Engineer: The target is a RidA family protein from Pseudomonadota: MSDIQRLRSGARASQVVISGQRIETAGLVAKCTDKGITEQTSCVLEQLEQLLEEAGADKNRIIRVQIWLANMQDFEAMNQVYDAWVKEIDKPARACVGAQLATPDYLIEIQATAVVN

The starting nanobody, numbered sequentially, is: QVQLQESGGGLVQAGESLRLSCAASGGISGIYTMGWFRQAPGKEREFVASISLRSGRTYAMDFVKGRFTISRDNSKNTLYLQMNSLKPEDTAVYYCAAEPPGPASDDDPDDIYWGQGTQVTVSS

Predicted starting complex, target first:
């Protein structure tokens, strides 16, 4: 029987789903939406780290990162934060594309796949 | 289960200061932010300020920036809101809140842990 564990399940979605050793996060957005791309990126990456730790992993265990930017003009500023964040780890597979996000206040959304330790 | 208890509210004159406290008990290891919301009579609850438990980074809305300072005492699991230069429009019930990582769900009322609130009244 397949083991599927869910963390922080709501009516519509779970924040984390663990299937065997594979971890999938929800799409994460900032909680500081009156701030610009640098601070929103930091906020999202902090939340991702905390969810991964709760799931029995850490950022070294990420295999895939999906990034959506509300404005692709923010690509370089976002990368300055992201590049520092991955500096000391093996790099995940990554896609970064533009998209209209759920509200105009969100500048970035990140979703990740990882494996448990 | 996180439990939150606010204190420090009261009646003050415009221009005076108050310091609100929020004592947190229970497991806070799954909490990403703690913060303050307020609800004035006849209005919807609105965000005031928050602090990340992971980084200590703080956020505050423009309408209180420079007047209110949020802080936390890690050794006591206590959140503070220092409110300076109070105005009559700051009159509200102030709620302590704690929030896990991840976006809030439209349909998940348990995404945010709430205190019972403490009344702040600022007379002109």
């Amino acid at each position: 029987m397949s083991d599927i564990q869910r963390l922080r399940s709501g009516a519509r979605a779970s924040q984390v789903v663990i299937s065997g050793q594979r971890i999938e996060t929800a799409g994460l957005v900032a909680k500081c939406t009156d701030k610009g791309i640098t601070e929103q990126t930091s906020c999202v990456l902090e939340q991702l780290e905390q969810l991964l730790e709760e799931a029995g992993a850490d950022k070294n265990r990420i295999i895939r990162v999906q990034i959506w930017l509300a404005n692709m003009q923010d690509f370089e500023a976002m990368n300055q934060v992201y590049d520092a964040w991955v500096k000391e780890i093996d790099k995940p597979a990554r896609a970064c594309v533009g998209a209209q996000l759920a509200t105009p206040d969100y500048l970035i959304e990140i979703q990740a796949t990882a494996v448990v330790n | 289960q996180v439990q939150l208890q606010e204190s420090g509210g009261g009646l003050v004159q415009a221009g005076e200061s108050l310091r609100l406290s929020c004592a947190a008990s229970g497991g806070i290891s799954g909490i990403y932010t703690m913060g303050w919301f307020r609800q004035a009579p006849g209005k919807e609850r609105e965000f005031v300020a928050s602090i990340s438990l992971r980084s200590g980074r703080t956020y505050a809305m423009d309408f209180v920036k420079g007047r209110f300072t949020i802080s936390r005492d890690n050794s006591k699991n206590t959140l503070y809101l220092q409110m300076n230069s109070l105005k009559p429009e700051d009159t509200a019930v102030y709620y302590c809140a704690a929030e896990p990582p991840g976006p809030a769900s439209d349909d998940d009322p348990d995404d945010i842990y709430w205190g019972q609130g403490t009344q702040v009244t600022v007379s002109s």

Analyst: All structures and binding differences here come from a model's assessment of each variant's interface, not from measurement.

Engineer: With the starting nanobody as the reference, what do S55->N and G102->P do?

Analyst: The mutant is predicted to bind far worse. In the reference, CDR2's S55 hydrogen-bonds to target E46, and the backbone of CDR3's G102 to target K31 and Q47. Proline could disrupt that backbone geometry, but the mutant has no reliable pose to check.

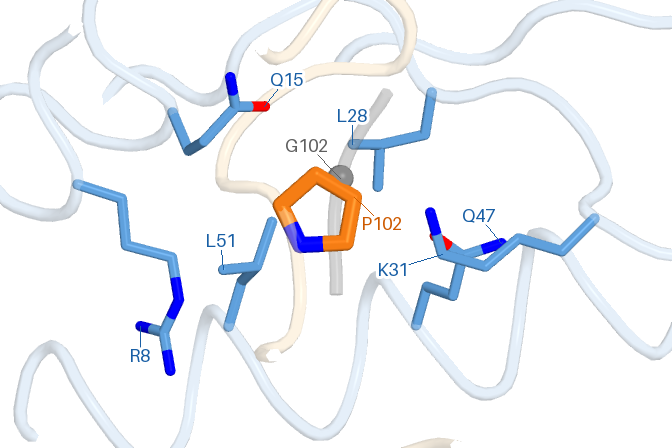
G102->P overlaid on the reference pose near target K31 and Q47, with the old side chain gray, the new orange and target residues blue. Only one of the repeated predictions is pictured each time, with dashes for its possible hydrogen bonds; a bond that most other predictions lack is treated as absent in the text.

Engineer: What about Y59->E with P101->T?

Analyst: That pair is computed to be strongly unfavorable. CDR2's Y59 rests against target C32 and K35, and CDR3's P101 against target Q47, Q50 and L51. More polar replacements may spoil this packing, though their placement is uncertain.

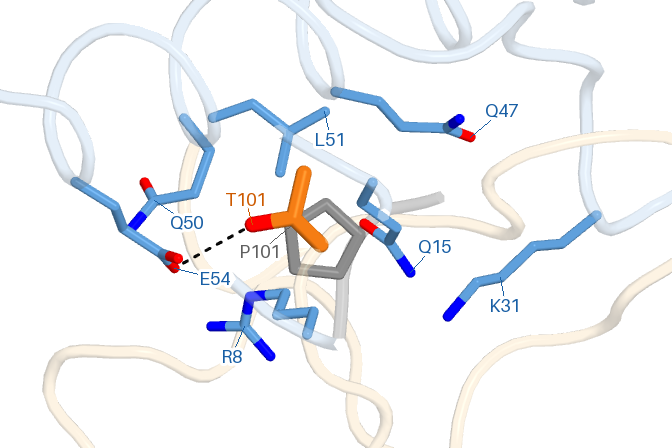
P101->T with target Q47, Q50 and L51.

Engineer: And I31->K with T33->S, in CDR1?

Analyst: This mutant underperforms badly in silico. The binder's I31 backbone hydrogen-bonds to target Q50, while T33 grazes target K31. Without a dependable new pose, the contacts leave the loss unexplained.

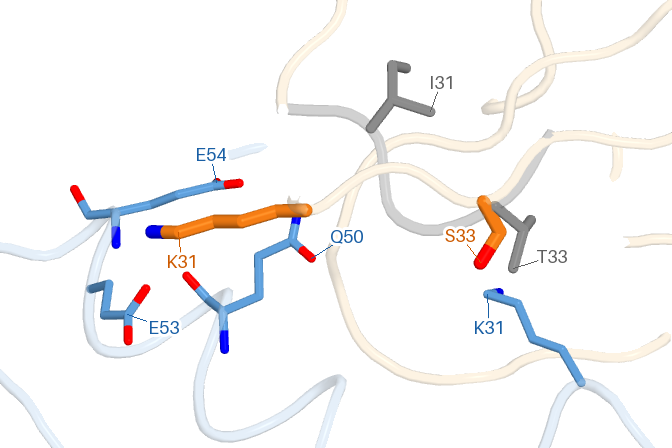
I31->K and T33->S on the reference pose, with target K31 and Q50.

Engineer: How do E99->D and P101->I fare in CDR3?

Analyst: A much weaker binder is expected, with no clear docking position. Shorter aspartate might lose E99's salt bridge to target K31, and branched isoleucine might fit poorly where proline meets the target helix.

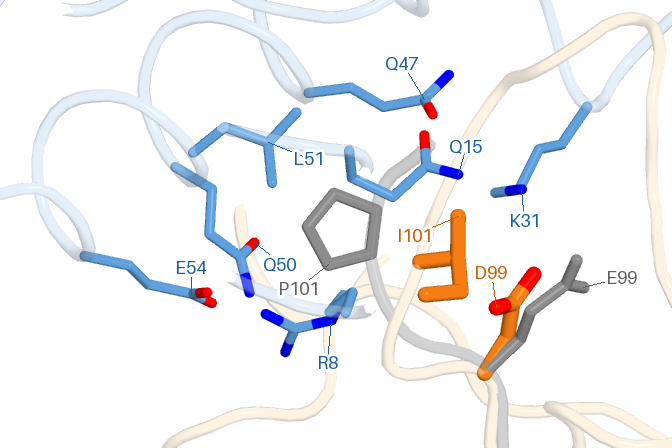
P101->I and E99->D on the reference pose, with target K31, Q47, Q50 and L51.

Engineer: What happens with G30->F and Y59->N?

Analyst: Predicted binding is worse. At CDR1 position 30, a backbone hydrogen bond to target R8 gives way to one with Q50, and phenylalanine lies against target E54. The binder's N59 hydrogen-bonds to target K35 but loses tyrosine's packing, which may cost more than the new contacts repay.

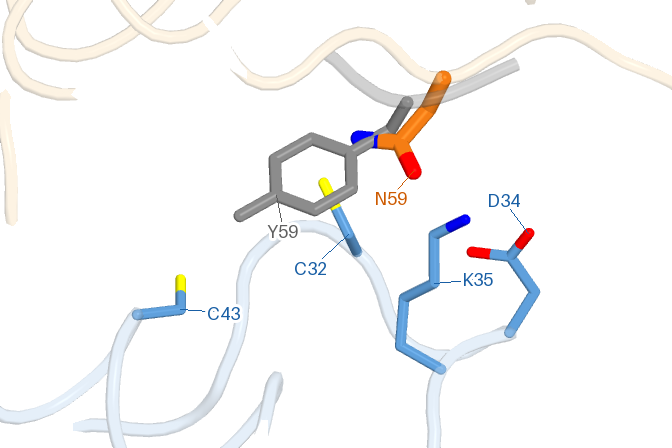
Y59->N with target C32, D34 and K35.

Engineer: Suppose the changes are G30->D and S55->K?

Analyst: They are computed to be highly unfavorable. Both alter hydrogen-bonding positions, G30 facing target R8 and S55 facing target E46. The new charges look complementary, yet no convincing pose emerges, suggesting that charge matching alone is insufficient.

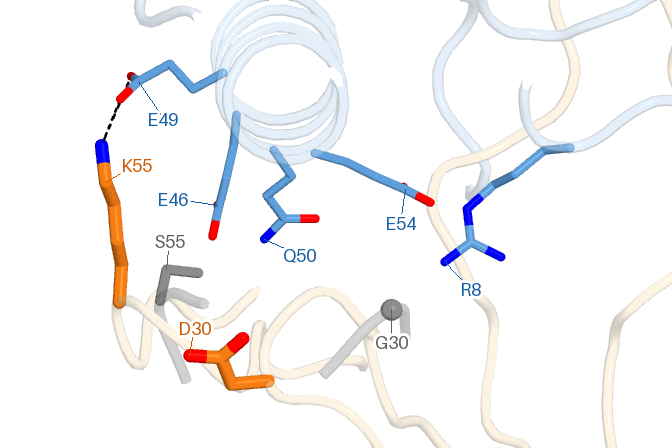
S55->K and G30->D with target R8 and E46.

Engineer: And G30->D with P101->E?

Analyst: This mutant is predicted to bind far worse and cannot be placed reliably. Glutamate would bring charge to proline's spot beside nonpolar target L51, though the change at binder position 30 could also be responsible.

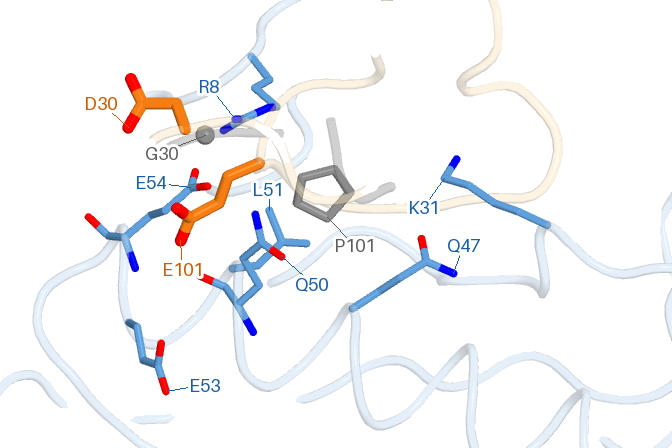
P101->E and G30->D on the reference pose, with target R8, Q50 and L51.

Engineer: What about S29->I with P101->K?

Analyst: It underperforms in silico. CDR1's S29 has no consistent target contact, so suspicion falls on lysine's charge replacing proline near target L51. The uncertain pose leaves that tentative.

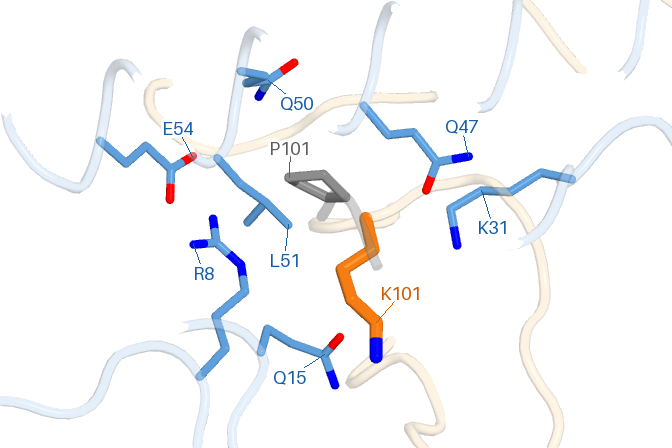
P101->K on the reference pose, with target Q47, Q50 and L51.

Engineer: How does CDR3 respond to G102->F and D107->H?

Analyst: The mutant is expected to be a far weaker binder. Phenylalanine may crowd glycine's backbone bonding site, while histidine removes the charge that pairs binder D107 with target R12. The new contacts are unresolved.

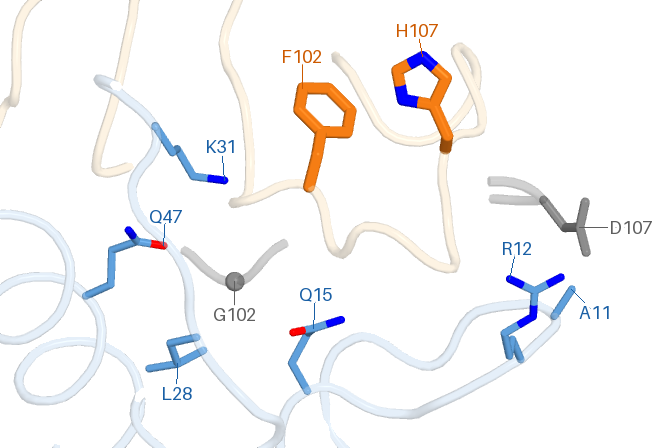
G102->F and D107->H on the reference pose, with target R12, K31 and Q47.

Engineer: What do T33->E and P101->M do?

Analyst: This mutant is predicted to bind better and becomes the reference. Where T33 only brushed target K31, E33 forms a salt bridge with target K35. M101 keeps proline's packing against target Q47, Q50 and L51 and adds R8, perhaps because methionine is flexible, unbranched and uncharged.

The pose shifts too: binder framework residue F47 meets target D34 and K35, and binder S50 hydrogen-bonds to that lysine, while I31 loses its bond to target Q50. Neither change can be credited alone.

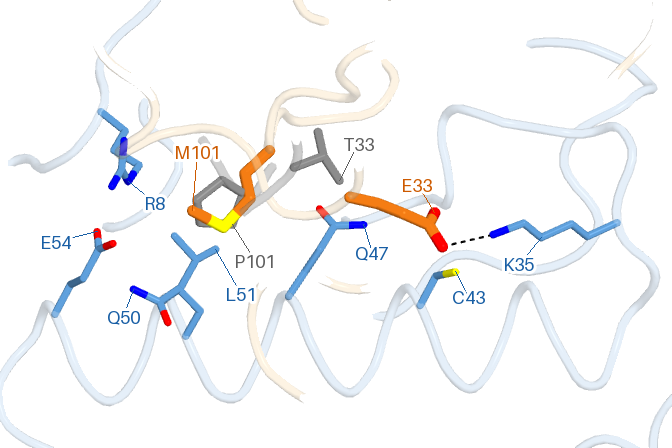
P101->M and T33->E with target R8, K35, Q47, Q50 and L51.

Engineer: On that reference, what about G30->S and I112->Y?

Analyst: They are computed to be very unfavorable. Binder position 30 still skims target R8, and CDR3's Y112 sits against target K31 as isoleucine does. Elsewhere, binder F47 loses its packing with target D34 and K35, so the damage may be indirect.

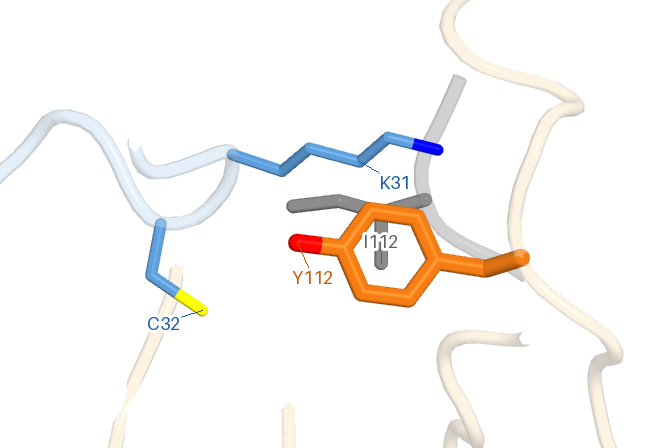
I112->Y with target K31 and C32.

Engineer: And P100->N with P109->A, in CDR3?

Analyst: A weaker binder is expected. Position 100 trades a glancing contact with target K31 for one with S9, and position 109 has no steady partner either way. The pose differs, possibly because the prolines help shape the loop.

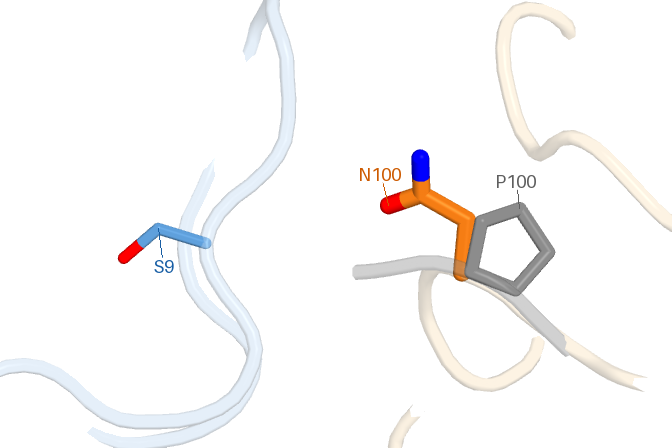
P100->N near target S9, with the reference binder overlaid on the new pose.

Engineer: How about G30->R and D106->G?

Analyst: The pair underperforms severely in silico, without a trustworthy pose. In the reference, G30 lightly touches target R8, and CDR3's D106 grazes target R12 and K31. Adding positive charge and removing negative charge near these basic residues may be costly.

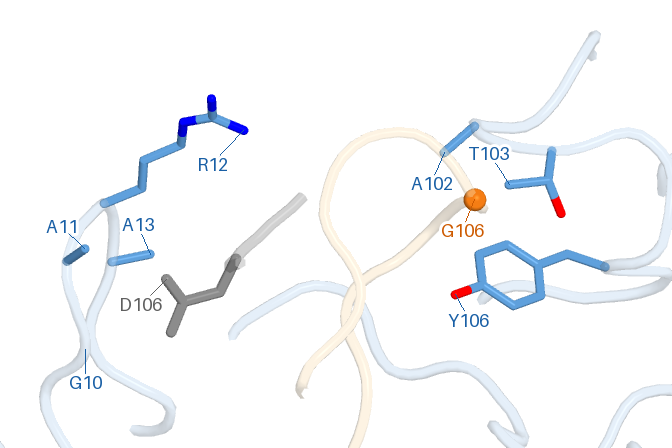
D106->G on the reference pose, with target A11, R12 and Y106.

Engineer: What comes of Y59->F with P109->E?

Analyst: This mutant outperforms the reference in silico and replaces it. F59 keeps tyrosine's packing against target K35 and E39, suggesting the hydroxyl is dispensable, while E109, like proline, has no stable contact. Backbone hydrogen bonds appear from binder M101, G102 and P103 to target Q15, Q47 and K31 respectively, although M101 leaves target R8. CDR3 may be settling better, through either change.

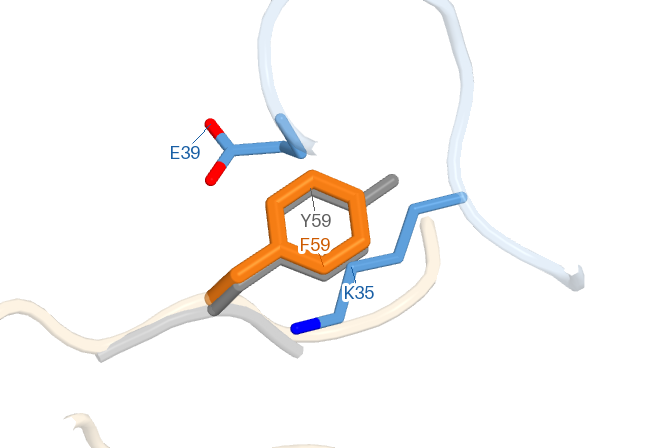
Y59->F with target K35 and E39.

Engineer: And S55->D with D108->E?

Analyst: Binding is predicted to be much worse, and the pose is undetermined. Aspartate puts a negative charge where serine hydrogen-bonds to target E46, plausibly repelling it. CDR3's D108 only brushes target T103 and Y106, but its change could contribute.

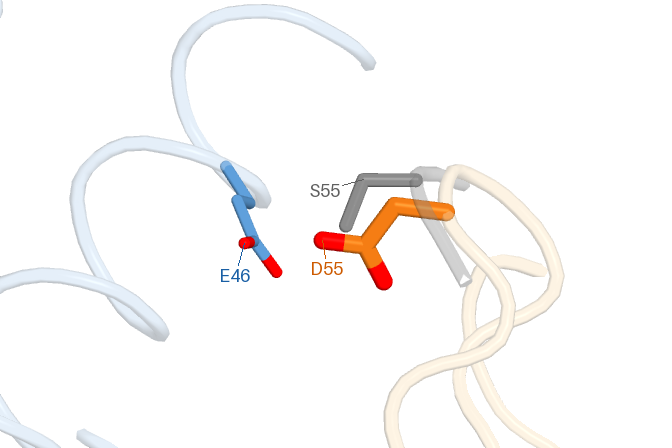
S55->D with target E46.

Engineer: What about Y32->F and S105->A?

Analyst: They are computed to be unfavorable. In CDR1, F32 retains packing against target C43 and Q47 and adds E46, but loses tyrosine's hydrogen bond to the target K31 backbone. Binder P103 also loses its bond to K31. CDR3 position 105 has no steady contact either way, making the missing hydroxyl the likelier cause.

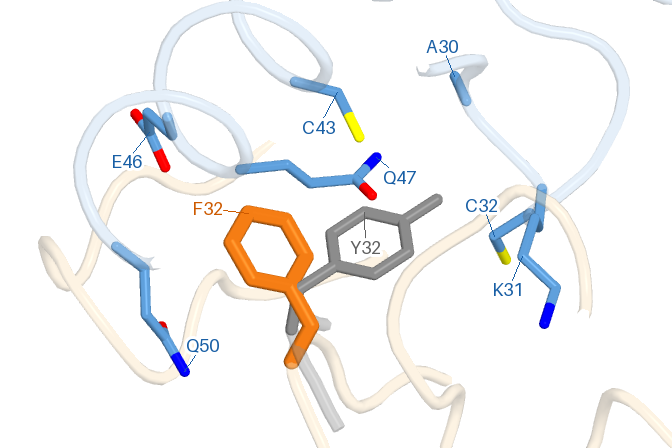
Y32->F with target K31, C43, E46 and Q47.

Engineer: Which design is best overall?

Analyst: The one carrying T33->E, Y59->F, P101->M and P109->E. It is predicted to bind far better than the start, with moderate confidence in its interface: QVQLQESGGGLVQAGESLRLSCAASGGISGIYEMGWFRQAPGKEREFVASISLRSGRTFAMDFVKGRFTISRDNSKNTLYLQMNSLKPEDTAVYYCAAEPMGPASDDDEDDIYWGQGTQVTVSS

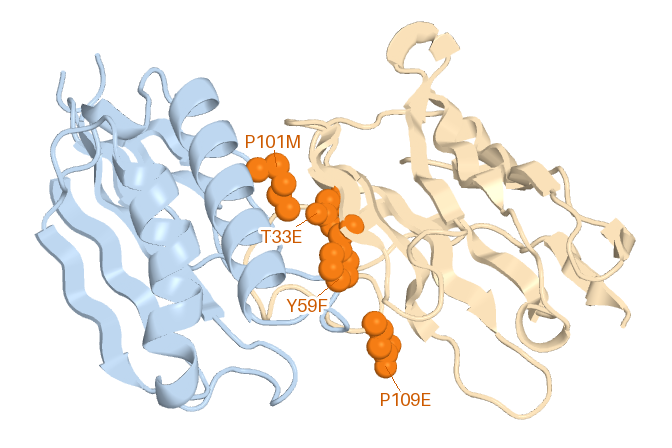
The whole final complex, with the target pale blue, the binder pale orange and side chains differing from the start as orange spheres.

Engineer: What does this target want from a binder?

Analyst: The predictions favor matching its acidic helix with hydroxyls and arginines: binder S52, S55 and R57 at target E46, and R54 at target E49 and E53. Target lysines K35 and K31 take acidic partners, binder E33 and D111.

For packing, they favor binder aromatics at 47 and 59 around target K35, a hydrogen-bonding tyrosine at 32, and flexible, nonpolar methionine at 101 against target Q47, Q50 and L51. Glycine at 102 and proline at 103 supply backbone hydrogen bonds.

They argue against replacing binder S55, G30 or G102, losing the ring at 59, or putting charged or branched residues at 101. Because every change comes paired with another, these single-position preferences remain inferences.